Mutating a minibinder against a thioesterase family protein

Target, a thioesterase family protein: MTEFPFATAVDVRYQDHDTLGHVNNAVYVTYMEEARVAYLSEYAGLAMDDISMVVAHLDVDFRRTVEYADEVEVAVGVTDVGGSSFTMAYEVRDGETVAVEGESVQVTLDPETGESQPVPDEWRDSFEPVEG

Starting binder: SSRVDRLIAALEKYGFVDLASQGRPEVYRLSEGLYTLIFVPKRPDPRRQRYATALLNRADADEVRRRQ

A model of the two together, with the target as the first chain:
Amino acid sequence: MTEFPFATAVDVRYQDHDTLGHVNNAVYVTYMEEARVAYLSEYAGLAMDDISMVVAHLDVDFRRTVEYADEVEVAVGVTDVGGSSFTMAYEVRDGETVAVEGESVQVTLDPETGESQPVPDEWRDSFEPVEG
Amino acid sequence: SSRVDRLIAALEKYGFVDLASQGRPEVYRLSEGLYTLIFVPKRPDPRRQRYATALLNRADADEVRRRQ
Repeated sequence: MTEFPFATAVDVRYQDHDTLGHVNNAVYVTYMEEARVAYLSEYAGLAMDDISMVVAHLDVDFRRTVEYADEVEVAVGVTDVGGSSFTMAYEVRDGETVAVEGESVQVTLDPETGESQPVPDEWRDSFEPVEG
Repeated sequence: SSRVDRLIAALEKYGFVDLASQGRPEVYRLSEGLYTLIFVPKRPDPRRQRYATALLNRADADEVRRRQ
């Protein structure tokens, strides 16, 4: 059973909605991005200006749309740490309802070459993987 | 090559293209000075919603927008 160690509120803007009042699918990706940044900077305490990584894989399961909201809560946590990558899970919550679930794989990069590199020890030591 | 070029090249290795190649805005603002560049699979599967992303500072985001 997965328990999330961190959650943050993310603003839903007027322009995030389509003409039917639904939040556009790609915009949910930005909510997860905000939560990931918050996890890394606030929860894990990492310096974001030194972070070199890409999200090489993000799977999104849209269970229901968010309509006419001012904010959502995004729960996020690390579920696995590999050699040059780490996996995170997400829940985008509209009140008590889980609207969207996500899973991402981040690949750490060497800033000089752009090639993948091992997850830095500082990062690895800062993560507290949740058990799935 | 620029930092933007290196990020795009890195994600192309994983089979992704930026949204601009698909006629959509590709840079999204997350917060003050922080942006994300969103990518989609070169060969999309309508049953699987897959993305890739890279974080950008303001200068990189401005560079991407100028290319469009």

All structures and binding outcomes here are computational predictions, and none has been measured.

1. Q: In the starting binder, the first reference, I38 packs against target V29. Is I38W predicted to help, hurt or be neutral?
A: It hurts badly. The mutant cannot be placed reliably on the target, perhaps because tryptophan is too bulky for the space beside target V29.

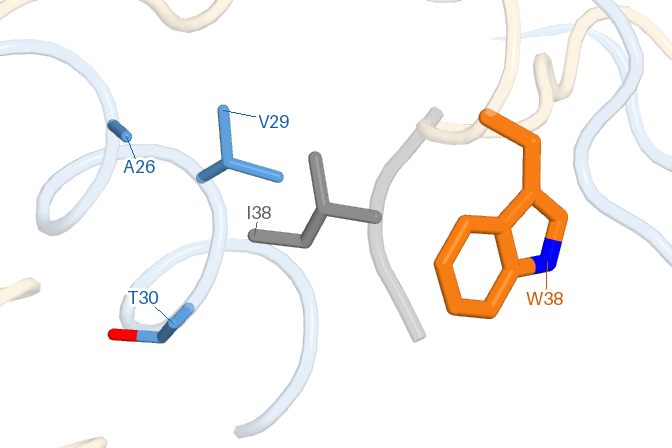
I38W superimposed near target A26, V29 and T30, with the old side chain gray, the new one orange and target residues blue. In every panel, a dashed line is a polar contact in that particular model; the text goes by what most predictions agree on, which may be fewer bonds.

2. Q: Binder Q49 pairs its backbone with target V60 and touches V60 and F62, while binder L55 rests on target V37. Is predicted binding lower or higher after Q49N/L55F?
A: Lower. No dependable complex emerges. Either the shorter amide or the larger ring may fit poorly, but their effects cannot be separated.

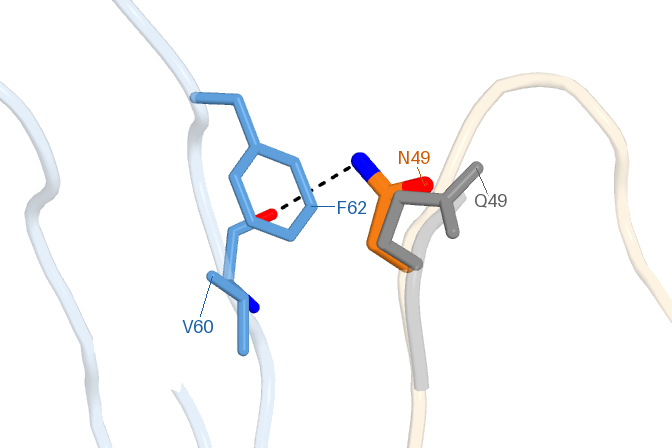
Q49N beside target V60 and F62.

3. Q: Binder R47 lies in a loop with no lasting target contact. Which tag suits the predicted binding of R47N: better, worse or tie?
A: Better, by a wide margin, and this mutant becomes the reference. N47 forms a backbone hydrogen bond with target F62, which probably helps by extending the pairing along the binder's third strand. In the binder's first helix, A10 gains contact with target V54 and L109, and Y14 trades target A56 for L109. Binder Y51 and A52 lose their packing against target L58 and A56, respectively.

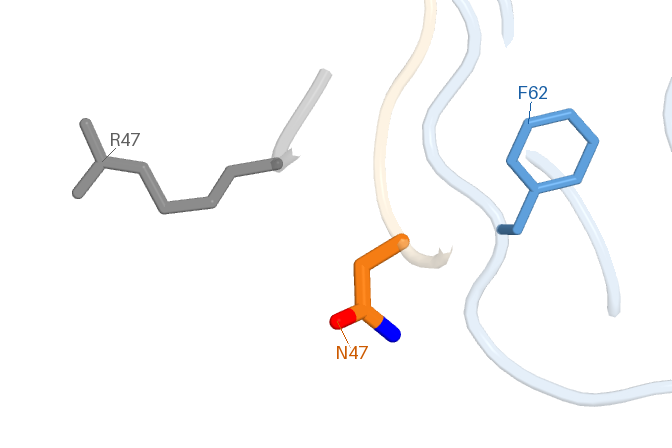
R47N superimposed beside target F62.

4. Q: Binder Y14 nestles against target V107, L109, E115 and S116, hydrogen bonding to the last two. Binder T53 hydrogen bonds to target E33 and the V55 backbone. Is modelled binding better after Y14F/T53E, or not?
A: Not. It is far worse, with no trustworthy placement. Both mutations remove a hydrogen-bonding hydroxyl, and glutamate would bring a like charge toward target E33. Either could be responsible.

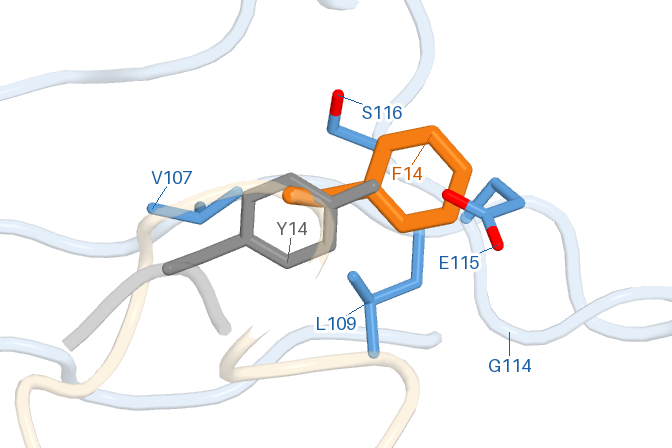
Y14F superimposed among target V107, L109, E115 and S116.

5. Q: Binder L11, in the first helix, leans on target V54. Compared with the reference, does L11I improve predicted binding?
A: No, it declines sharply, and the binder's position becomes uncertain. Isoleucine is just as hydrophobic but branches nearer the backbone, which may disturb the helix or its fit against target V54.

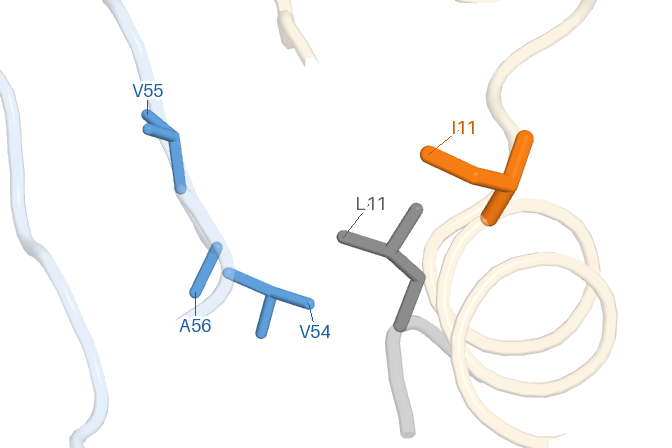
L11I superimposed near target V54, V55 and A56.

6. Q: Binder A52, in the third strand, only grazes target V55 and A56. Does A52M help, hurt or leave computed binding unchanged?
A: It hurts. M52 reaches target H57 and binder Y51 meets target A26, but binder A10 leaves target V54 and L109, and binder K13 loses its salt bridge to target E115. The longer side chain may nudge the helix away.

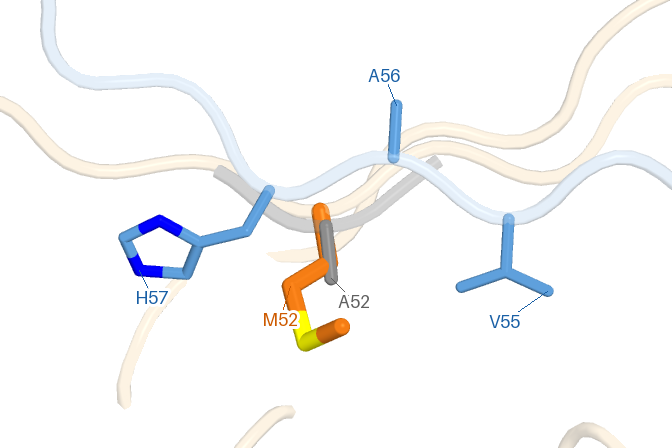
A52M beside target V55, A56 and H57.

7. Q: Binder R29, in the first strand, sits near the like charge of target R13. Binder T36, in the second, brushes target T30 and E33. Is expected binding lower or higher after R29F/T36K?
A: Much lower. F29 makes no stable contact, while K36 forms a salt bridge with target E33, which binder L55 now touches too. Binder T53 loses its hydrogen bond to that glutamate, and binder L30 and L34 lose target E34 and V37, respectively. Lysine may crowd this patch, though R29F could also contribute.

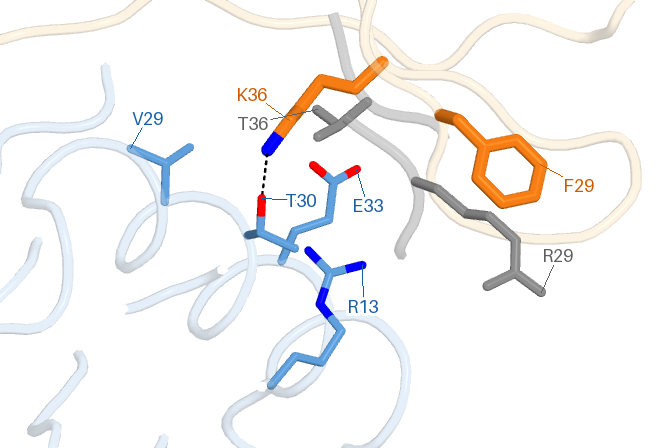
R29F/T36K with target R13, V29, T30 and E33.

8. Q: Binder L34, in the second strand, sits against target V37. Is L34F predicted to be better, worse or a tie?
A: Worse, by a lot. No convincing bound arrangement appears, suggesting that a rigid aromatic ring does not fit where leucine does.

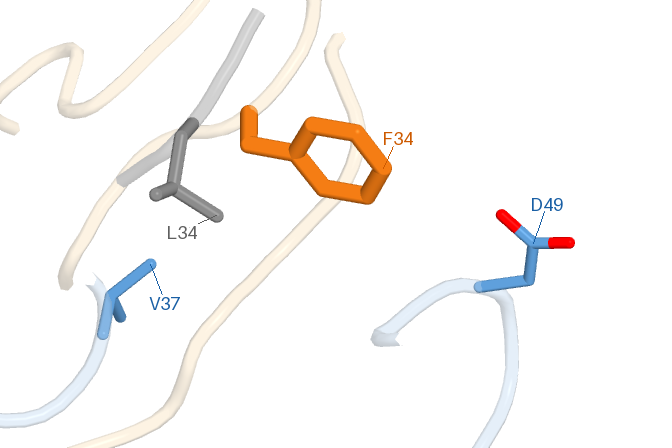
L34F with target V37 and D49.

9. Q: Binder T53 ties the third strand to target E33 and the V55 backbone through hydrogen bonds. Is predicted binding better after T53N, or not?
A: Not. It is worse. The binder sits differently, and N53 holds no steady contact. Threonine probably suits this site because it both favors a strand and offers target E33 a hydroxyl, a combination that asparagine and glutamate lack.

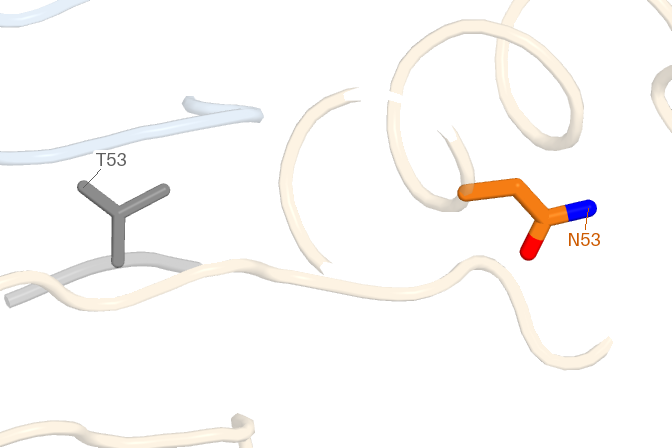
T53N with the two binders superimposed.

10. Q: Binder G15, in the first helix, lightly touches target A56. Does G15I improve modelled binding over the reference?
A: No, binding is on a par, so glycine stays. I15 packs against target A56, binder T53 against target E33, and binder Y14 gains a hydrogen bond to target S116. Binder Y14 and Y51 lose packing with target E115 and F62, respectively, so gains and losses may cancel.

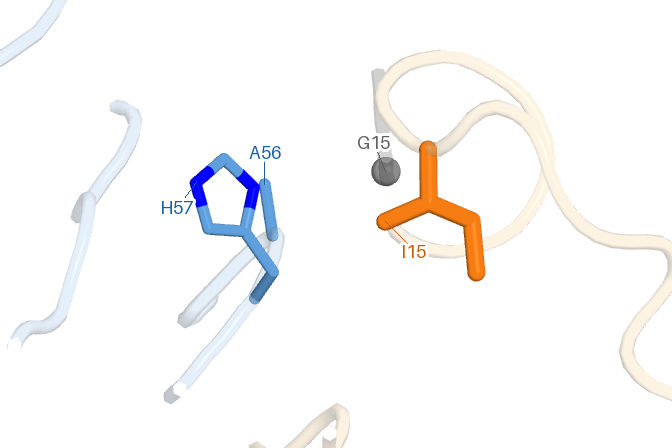
G15I beside target A56 and H57.

11. Q: Binder P44, in a loop, has no regular target contact, while binder Q49 pairs with the backbone of target V60 and touches F62. Is P44Q/Q49A expected to help, hurt or be neutral?
A: It helps, and both mutations join R47N in the reference. Q44 skims target N25, A49 keeps the backbone bond without the side-chain packing, and binder T53 settles against target E33. A smaller residue may ease strand pairing, but this mutant cannot apportion the credit.

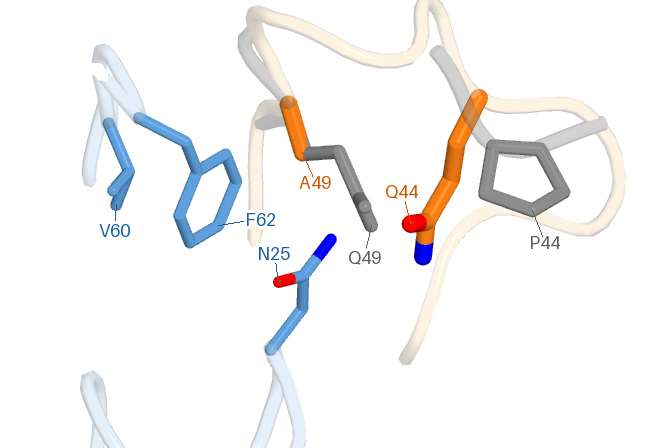
P44Q/Q49A with target N25, V60 and F62.

12. Q: Binder A49 holds target V60 through its backbone alone. Is predicted binding lower or higher after A49Q?
A: Far lower, and no reliable complex forms. Alanine therefore matters when Q44 is present. Glutamine is tolerated here alongside P44, so the two binder positions may influence each other.

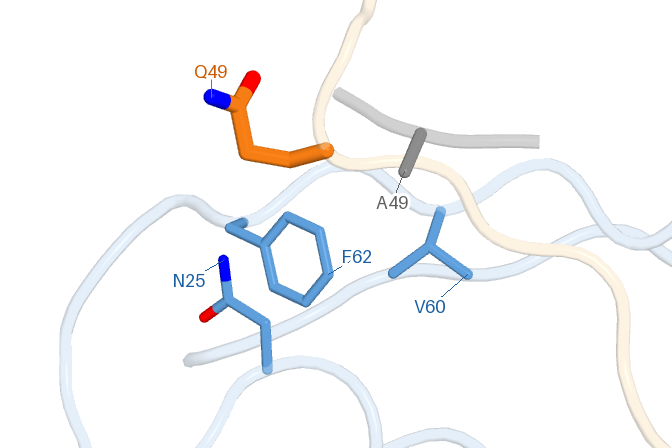
A49Q superimposed near target N25, V60 and F62.

13. Q: Binder L30, in the first strand, lies across target T30, E33 and E34 and makes a backbone hydrogen bond to target R13. How should the modelled binding of L30H be tagged: better, worse or tie?
A: Much worse, with no settled position for the binder. A polar ring probably cannot reproduce leucine's packing against the nonpolar parts of these target helix residues.

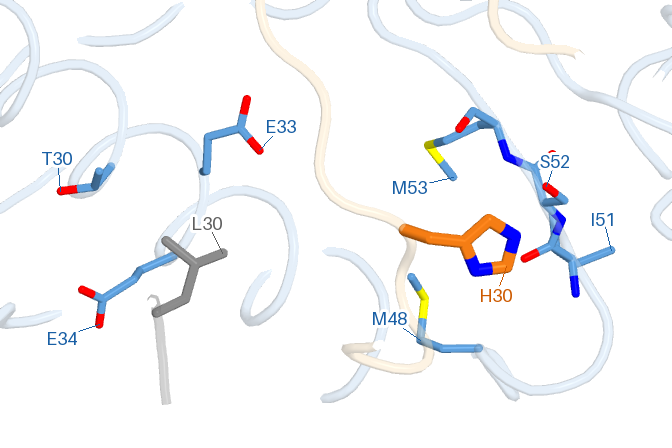
L30H superimposed near target T30, E33 and E34.

14. Q: Binder K13, in the first helix, forms a salt bridge with target E115, and binder E26, in the first strand, just reaches target A26. Is computed binding better after K13E/E26D, or not?
A: Not. It is worse. Neither new residue keeps a steady contact, and binder Y14 loses its hydrogen bond to target E115. Charge reversal is the likelier cause, though it is not tested alone.

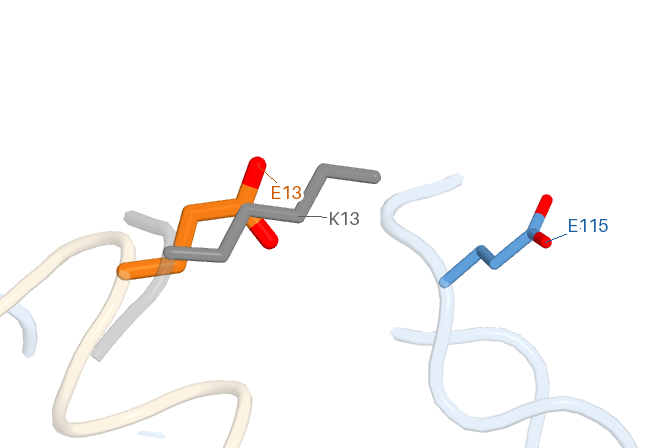
K13E with target E115.

15. Q: Binder F16, in a loop, rests against target H57. Does F16G improve predicted binding relative to the reference?
A: No, it is about level, and phenylalanine stays. G16 makes a backbone hydrogen bond with target A56, which may offset the lost ring contact.

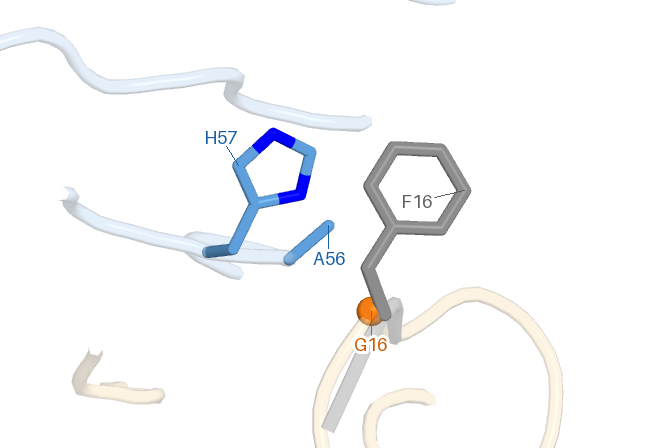
F16G beside target A56 and H57.

16. Q: Binder G23, in the first strand, makes no persistent target contact. Is G23Y predicted to help, hurt or be neutral?
A: It helps, and this mutant becomes the reference. Y23 has no persistent target contact either, so the contacts do not explain the gain.

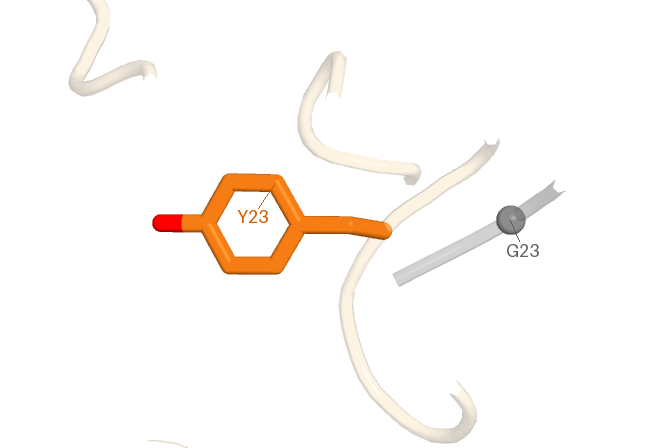
G23Y, with no target residue near enough to draw.

The best design carries G23Y/P44Q/R47N/Q49A and is predicted to bind far better than the starting binder.

Final binder: SSRVDRLIAALEKYGFVDLASQYRPEVYRLSEGLYTLIFVPKRQDPNRARYATALLNRADADEVRRRQ

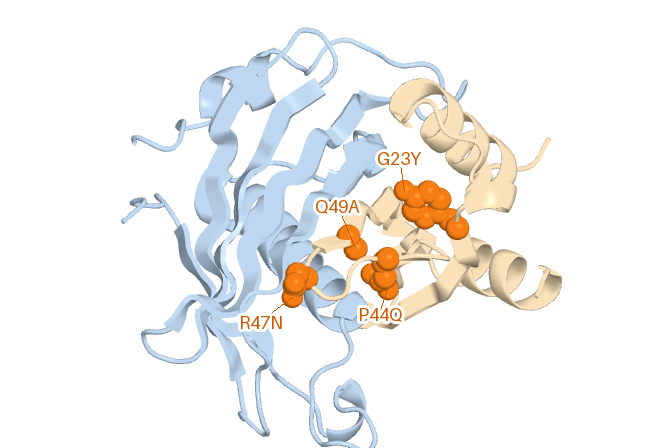
The final complex, with the target pale blue, the binder pale orange and the mutated side chains as orange spheres.

The predictions favor a binder that pairs backbone to backbone with this target, here through N47, A49, Y51 and T53 against target F62, V60, L58 and V55. Along that binder edge they prefer asparagine at 47, alanine at 52 and at 49 (given Q44), and threonine at 53 for target E33. Binder R48 and R50 add salt bridges to target D61 and D59.

On either side, they favor aliphatic binder residues: L11 on target V54, and L30, L34 and I38 on the target helix spanning V29 to V37. Binder Y14 beside target L109 and S116, and positive K13 opposite target E115, look worth keeping, though neither is mutated alone. Tyrosine is also preferred at binder position 23, for unclear reasons.

The predictions disfavor aromatic rings at binder positions 30, 34 and 38, altered branching at 11, and longer side chains that win a local contact at the expense of established ones.